# Substitutions in a minibinder designed against a LEA-2 domain protein

The target is a late embryogenesis abundant protein LEA-2 subgroup domain-containing protein from rosids.

Target sequence: MTLLVTLKVTNADVYSFDFTALDVAVDYRGKTLGHVSSDGGHVTAFGSSFLEAETELDGVTVFADVIHLIHDLAKGSVEFDTVTETNGKLGVFFFRFPLKAKIACGIMVDTVNQTISHQSCRPV

Starting binder sequence: PPPEVKIPVPIPKDPNAKRNKGVGKALAKAFRALIEAVKEDDEEERELRIKQAIAAILTILALLDLSQFGGNYTVIITVRPN

Computed backbone of the complex, before any changes:
Amino acid sequence: MTLLVTLKVTNADVYSFDFTALDVAVDYRGKTLGHVSSDGGHVTAFGSSFLEAETELDGVTVFADVIHLIHDLAKGSVEFDTVTETNGKLGVFFFRFPLKAKIACGIMVDTVNQTISHQSCRPV
Amino acid sequence: PPPEVKIPVPIPKDPNAKRNKGVGKALAKAFRALIEAVKEDDEEERELRIKQAIAAILTILALLDLSQFGGNYTVIITVRPN
Repeated sequence: MTLLVTLKVTNADVYSFDFTALDVAVDYRGKTLGHVSSDGGHVTAFGSSFLEAETELDGVTVFADVIHLIHDLAKGSVEFDTVTETNGKLGVFFFRFPLKAKIACGIMVDTVNQTISHQSCRPV
Repeated sequence: PPPEVKIPVPIPKDPNAKRNKGVGKALAKAFRALIEAVKEDDEEERELRIKQAIAAILTILALLDLSQFGGNYTVIITVRPN
């Protein structure tokens, strides 16, 4: 099942990003929950941008994964593993740099404080 | 790394600093939407709302990964079935 997602991204930083490809796989407890993909977009520096993405829910047993996720939320933390592949151009002021990257990240979310308590990424 | 990257792309050790607080808040809202979705009485609506909440969670995590290349984001998510 594929869902269309619109993002309004407000960016308070100097880095801009023009991408022509974005593909993200998200794993939870060793199982792929789904994939997020976009054919292109722009995140402006010091401003707001609209992005369009498609999110495909993959191999998810709805009640089993949801029940585990709710238990983790109640415990105060949730962990995800991601693999992100993107192609585009990174902007800093007047400079533009090609960016082709594939990274694997471990993400820990603190659900009590509503923060990302840890994100560790490395190139793959 | 590919030779197309001339300036080191930052990979922050601790993304929960003052950067990307708006992403963490959006994620918390999506988690709350999931909790509320499972309480829905109508089975078809419950499944739809669960899938929408999960799609929001995954998309916010995707944005968080993108922020490894720079940026300090706040996000509002709208999900529609395809």

All structures and binding changes described here are computational predictions, not measurements.

## 1. V23I, K51M and L64Y

This mutant probably binds about as well as its parent, the starting design, according to the prediction. In the binder's second helix, Lys51 lies against target Met1 and Leu57, and the uncharged Met51 extends this contact to Leu3, Val62 and Phe63. Binder Tyr64 keeps the partners of Leu64 and adds a hydrogen bond to target Gln119, while Ile23, in the first helix, reaches target Ile116. These additions bring no net gain, and the parent is kept.

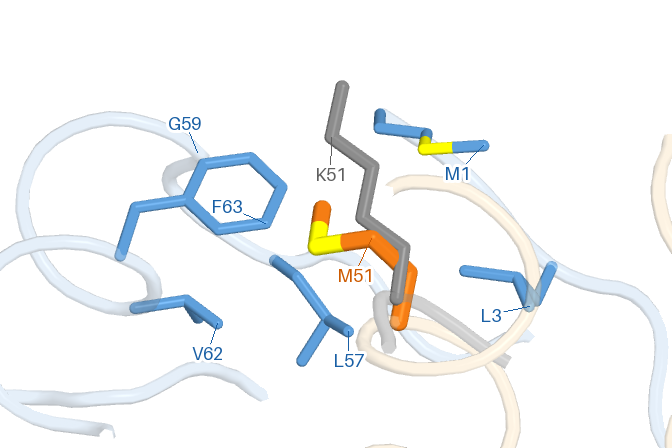
K51M near target Met1, Leu3, Leu57, Val62 and Phe63, with the old side chain in gray, the new one in orange and target residues in blue. Throughout, dashed lines are the polar contacts of just the one model drawn; the discussion ignores those that don't recur across predictions.

## 2. A28G, K51M and Q52L

The predicted interaction benefits from these substitutions. Binder Met51 again reaches target Val62 and Phe63, and binder Glu47, Ile50 and Ile54 join it on that target helix. Leu52 replaces a polar side chain against target Leu3, while Gly28 gives up most of the contact with target Gln114. A better match to the hydrophobic surface is a plausible cause, but no substitution is isolated, and K51M brings no gain in the context of mutant 1. This mutant becomes the parent.

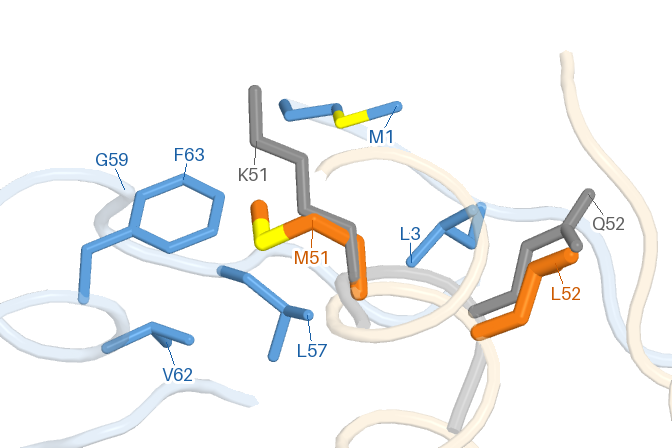
K51M and Q52L beside target Met1, Leu3, Leu57, Val62 and Phe63.

## 3. L48Y and V75Q

If L48Y and V75Q are made, the binder is expected to bind far worse. Val75, on the binder strand that pairs with the target's sheet, rests against target Leu7 and Val9. Gln75 loses this packing and instead makes a backbone hydrogen bond to target Lys8, and binder Asn72 loses its backbone bond to target Ala12. Binder position 48 gives up only a marginal contact with target Met1. The likelier cause is therefore the replacement of a strand-favoring hydrophobic residue with a polar one. The parent is retained.

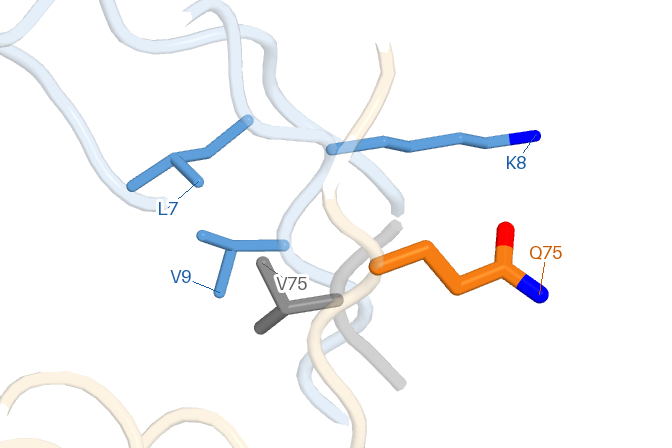
V75Q opposite target Leu7, Lys8 and Val9.

## 4. V23I and E47K

For this mutant, computed affinity stays level with the parent's. Binder Ile23 meets target Ile116 as valine does, and Lys47 lies against target Phe63 as glutamate does, suggesting that charge matters little there. Binder Arg19 gains a hydrogen bond to target Gln119, and binder Asn20 bonds to Thr115 and Ile116, without evident benefit. Neither substitution is kept.

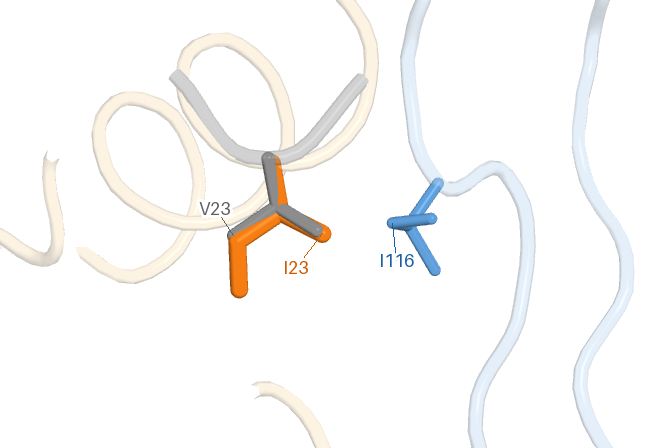
V23I next to target Ile116.

## 5. R19K and D65R

With R19K and D65R introduced, predicted affinity falls sharply. Asp65, in the binder's second helix, hydrogen-bonds to Thr82 and Thr84 on the target's sheet. Arg65 loses those bonds and reaches target Val24, Ile107 and Gln119, while binder Gln68 loses its hold on Ile103, Gln119 and Cys121. A short carboxylate suits the threonine hydroxyls, and the long cation probably displaces its neighbor. Binder Lys19 also loses contact with target Thr115 and may contribute. The parent stands.

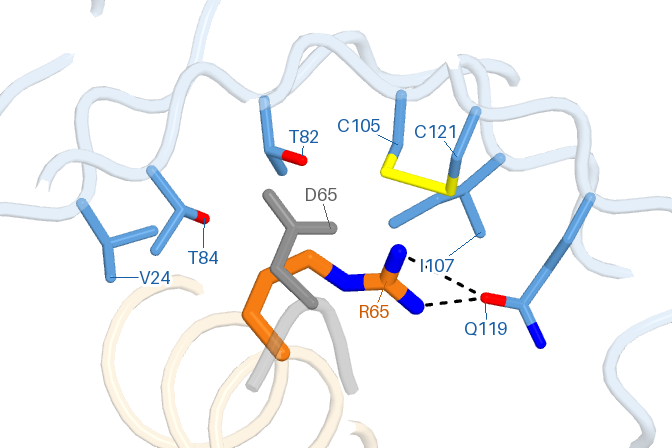
D65R among target Val24, Thr82, Thr84, Cys105, Ile107 and Gln119.

## 6. G24N, I76L and R80K

The modelled consequence of these substitutions is preserved binding. Lys80, on the binder's pairing strand, keeps the backbone bond to target Leu4 but loses arginine's hydrogen bond to Thr6 and salt bridge with Glu52. Binder Leu76 keeps its backbone bond to target Lys8, and Asn24 adds one from its side chain to the backbone of target Ile116. Either the arginine contacts are dispensable or the gains offset them. The parent is unchanged.

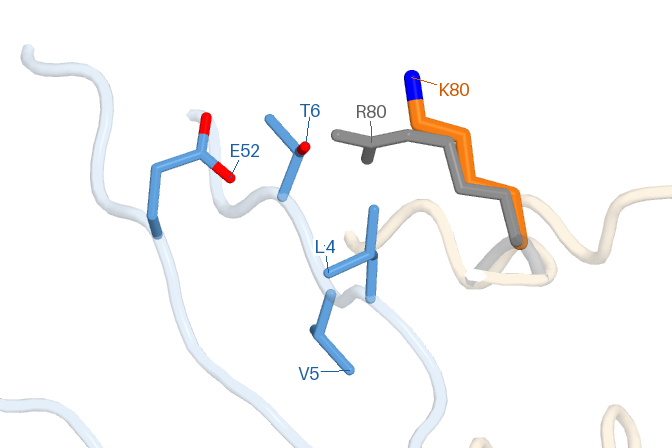
R80K near target Leu4, Thr6 and Glu52.

## 7. L58I and Q68E

The L58I/Q68E mutant is predicted to bind about as well as the parent. In the binder's second helix, Ile58 covers target Val26, Leu33, Gly34 and Thr55 as leucine does, and adds Val36. Glu68 retains the packing against target Ile103 and Cys121 and the hydrogen bond to Gln119. Both replacements preserve size, which may explain the tolerance. Neither is adopted.

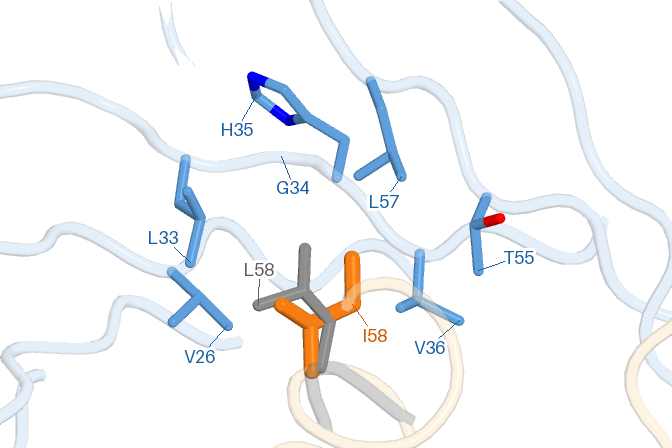
L58I facing target Val26, Leu33, Gly34, Val36 and Thr55.

## 8. M51V, L61I and L64S

The computed interaction is essentially unaffected by these substitutions, all in the binder's second helix. Val51 trades target Val62 for Leu3, and Ile61 adds target Val26 to Phe80 and Ile107. Ser64 gives up leucine's packing against target Ile107 and Ile116 but hydrogen-bonds to Gln119. Together with Tyr64 in mutant 1, this suggests that position 64 accepts widely different side chains. The parent is kept.

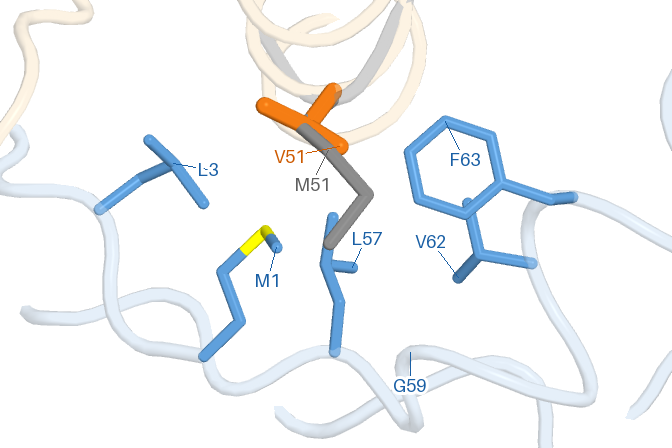
M51V beside target Met1, Leu3, Leu57, Val62 and Phe63.

## 9. G22A and V38A

If G22A and V38A are made in its first helix, the binder is expected to bind better. Position 22 has no consistent target partner before or after, and Ala38 only grazes target Ile70, which valine contacts. Binder Asn20 gains hydrogen bonds to target Thr115 and Ile116, but such bonds also appear without benefit in mutants 4 and 8. The contacts thus do not explain the gain. Alanine favors helices more than glycine or valine does, so a steadier helix is one possibility. This mutant becomes the parent.

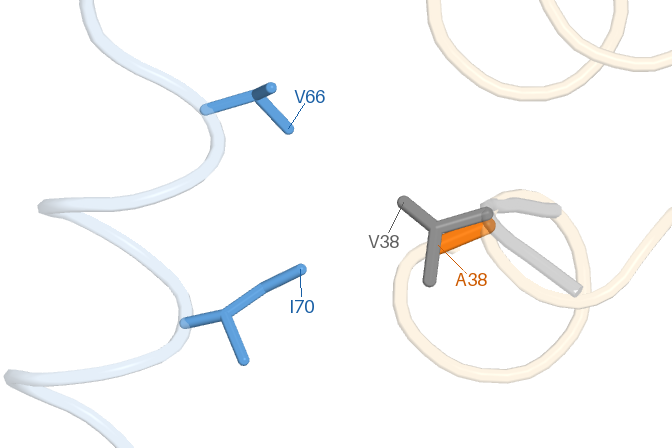
V38A near target Val66 and Ile70.

## 10. L66A and N82S

For this mutant, predicted affinity stays level. Ala66, in the binder's second helix, loses leucine's contact with target Leu22. At the binder's C-terminus, Ser82 remains against target Leu4 and adds a hydrogen bond to the Thr2 backbone. The changes may be minor or may cancel, and neither is carried forward.

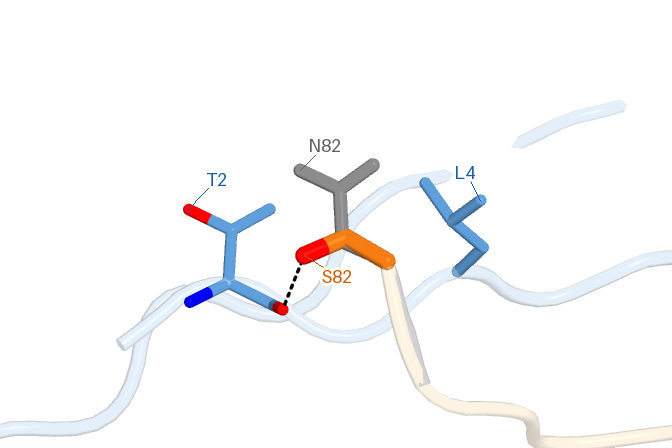
N82S beside target Thr2 and Leu4.

## 11. F31Y, N72S and Y73T

These substitutions modify the binder's first helix and pairing strand, and its modelled affinity falls. Binder Phe31 sits among target Leu73, Val78, Val109 and Thr111. Tyr31 hydrogen-bonds to the backbone of target Leu69 and loses Val109 and Thr111, suggesting that the hydroxyl repositions the ring. Binder Ser72 keeps the backbone bond to target Ala12 but loses the contacts with Asp13, while Thr73 retains target Val9 and Asn11. Positions 31 and 72 are both plausible causes. The parent is retained.

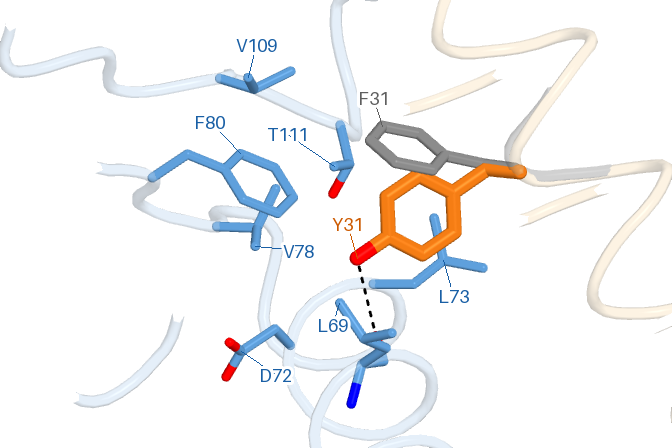
F31Y among target Leu69, Leu73, Val78, Val109 and Thr111.

## 12. L66Y and Y73Q

The predicted consequence of L66Y and Y73Q is preserved binding. Binder Tyr66 extends from target Leu22 to Val24 and Thr84 and hydrogen-bonds to the backbones of Asp23 and Glu85. Binder Gln73 keeps target Val9 and Asn11 and bonds to Tyr15. With both alanine and tyrosine tolerated, binder position 66 appears permissive. The parent stands.

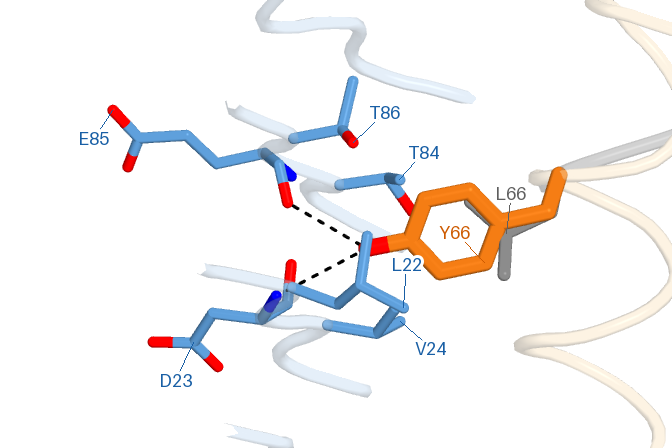
L66Y near target Leu22, Asp23, Val24, Thr84 and Glu85.

## 13. A62L and F69W

The A62L/F69W mutant probably binds worse, according to the prediction. In the binder's second helix, Ala62 fits against target Val24 and Val36, whereas Leu62 exchanges Val36 for Leu22. Binder Trp69 retains target Thr86, Ala101 and Ile103 but loses phenylalanine's contact with Leu99. Contacts of binder Phe31 and Met51 also shift, consistent with extra bulk unsettling the fit, though either substitution could be responsible. Neither is kept.

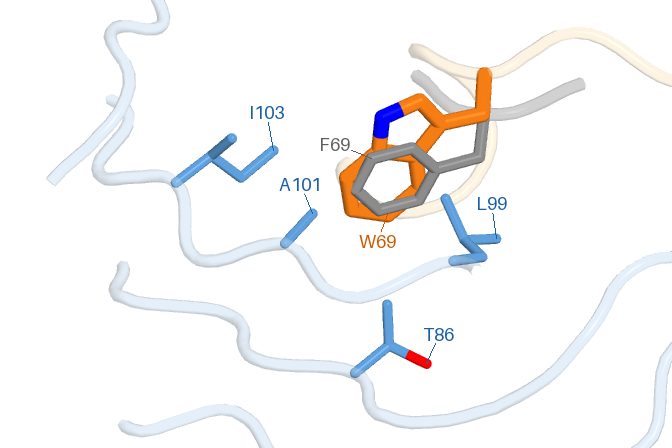
F69W facing target Thr86, Leu99, Ala101 and Ile103.

## 14. F31W and F69H

The modelled interaction suffers with F31W and F69H. Binder Trp31 keeps target Leu73 and Val78 and gains Phe80, but loses Val109 and Thr111. The smaller, more polar His69 retains only target Leu99, leaving Thr86, Ala101 and Ile103. Read with mutants 11 and 13, this suggests that phenylalanine suits both largely nonpolar sites, although neither position is varied alone. The parent is unchanged.

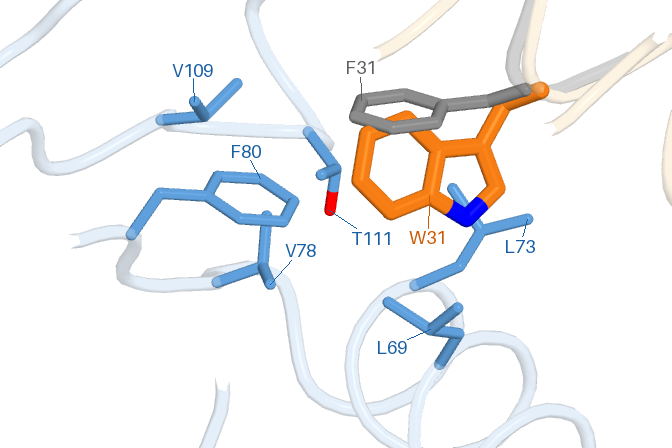
F31W among target Leu73, Val78, Phe80, Val109 and Thr111.

## 15. K21E and L61E

If K21E and L61E are made, the binder is expected to bind about equally well. In the first helix, Glu21 exchanges a hydrogen bond to target Asn113 for one to Thr115. Binder Glu61 lies against target Phe80 and Ile107 as leucine does. A carboxylate would ordinarily be costly in such surroundings, and the contacts do not explain its tolerance. Binder Phe31 also loses target Val78 and Val109, so those contacts appear not to be essential. The parent is kept.

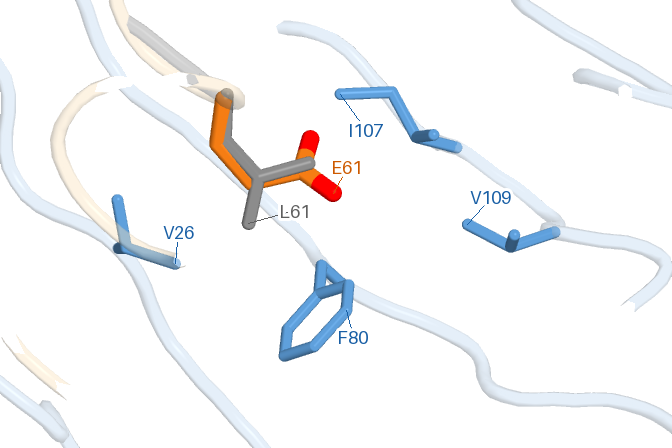
L61E near target Val26, Phe80, Ile107 and Val109.

## 16. Y73W and I76L

For this mutant, altered only on the pairing strand, computed affinity stays level. Binder Trp73 keeps target Asn11 but loses Val9, and Leu76 preserves the backbone bond to target Lys8, which needs no particular side chain. Binder Asn72 loses its hydrogen bond to target Asp13, which argues against that bond alone explaining mutant 11. Neither substitution is adopted.

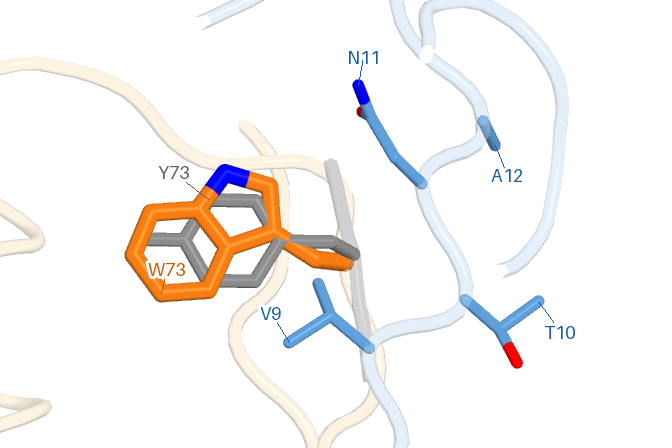
Y73W beside target Val9, Thr10, Asn11 and Ala12.

## 17. V23I and G28A

With V23I and G28A in the binder's first helix, predicted affinity holds steady. Ile23 again meets target Ile116, and Ala28 restores the original contact with target Gln114. Since V23I also accompanies unchanged outcomes in mutants 1 and 4, A28G probably contributes little to the gain in mutant 2. The parent is retained.

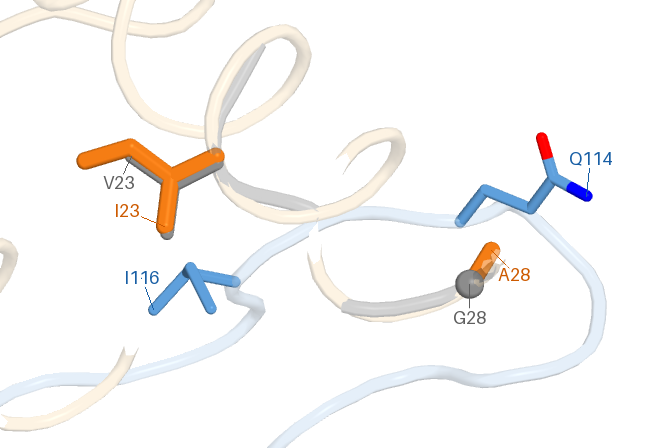
V23I and G28A near target Gln114 and Ile116.

## 18. E47I, L58V and I76L

The expected consequence of these substitutions is preserved binding. Binder Val58 makes the same contacts as Ile58 in mutant 7, including target Val36, and Leu76 again keeps its backbone bond. Binder Ile47, Ile50 and Met51 all lose contact with target Phe63, suggesting that this contact is dispensable here. The parent stands.

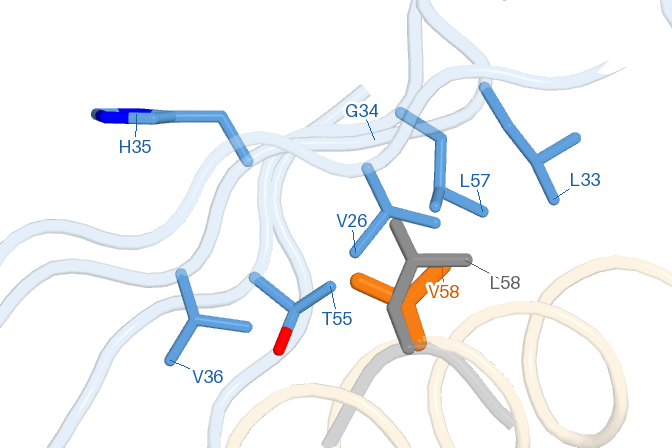
L58V facing target Val26, Leu33, Gly34, Val36 and Thr55.

## Final design and the target's preferences

The best design is mutant 9, which carries G22A, A28G, V38A, K51M and Q52L. It is predicted to bind far better than the starting design, with a confidently modelled interface.

Final binder sequence: PPPEVKIPVPIPKDPNAKRNKAVGKALGKAFRALIEAAKEDDEEERELRIMLAIAAILTILALLDLSQFGGNYTVIITVRPN

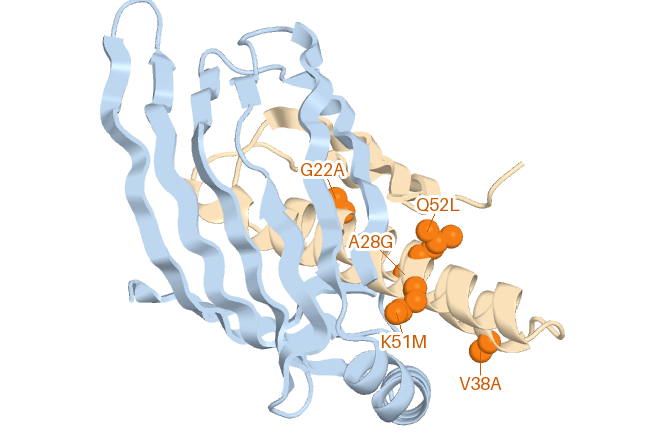
The final complex, with the target in pale blue, the binder in pale orange and side chains that differ from the start as orange spheres.

The predictions favor a binder that pairs a strand with the target from Leu4 to Ala12 and lays helices over the adjoining hydrophobic surface. Because substitutions come in groups, individual preferences remain inferences. The strongest are for hydrophobic binder Val75 against target Leu7 and Val9, and short Asp65 bonded to target Thr82 and Thr84. Binder Phe31 near target Leu73, Phe69 over target Ala101 and Ile103, and the small Ala62 against target Val24 and Val36 also appear worth keeping.

The gains accompany nonpolar binder residues at positions 51 and 52, near the target's N-terminus, and alanines at 22 and 38. Binder position 58 accepts leucine, isoleucine or valine, while 47, 64, 66 and 73 tolerate varied chemistry, and extra contacts at 64, 66 and 73 bring no evident reward. The predictions disfavor a polar residue at binder position 75, a long cation at 65, added bulk at 62 and other aromatic rings at 31 or 69.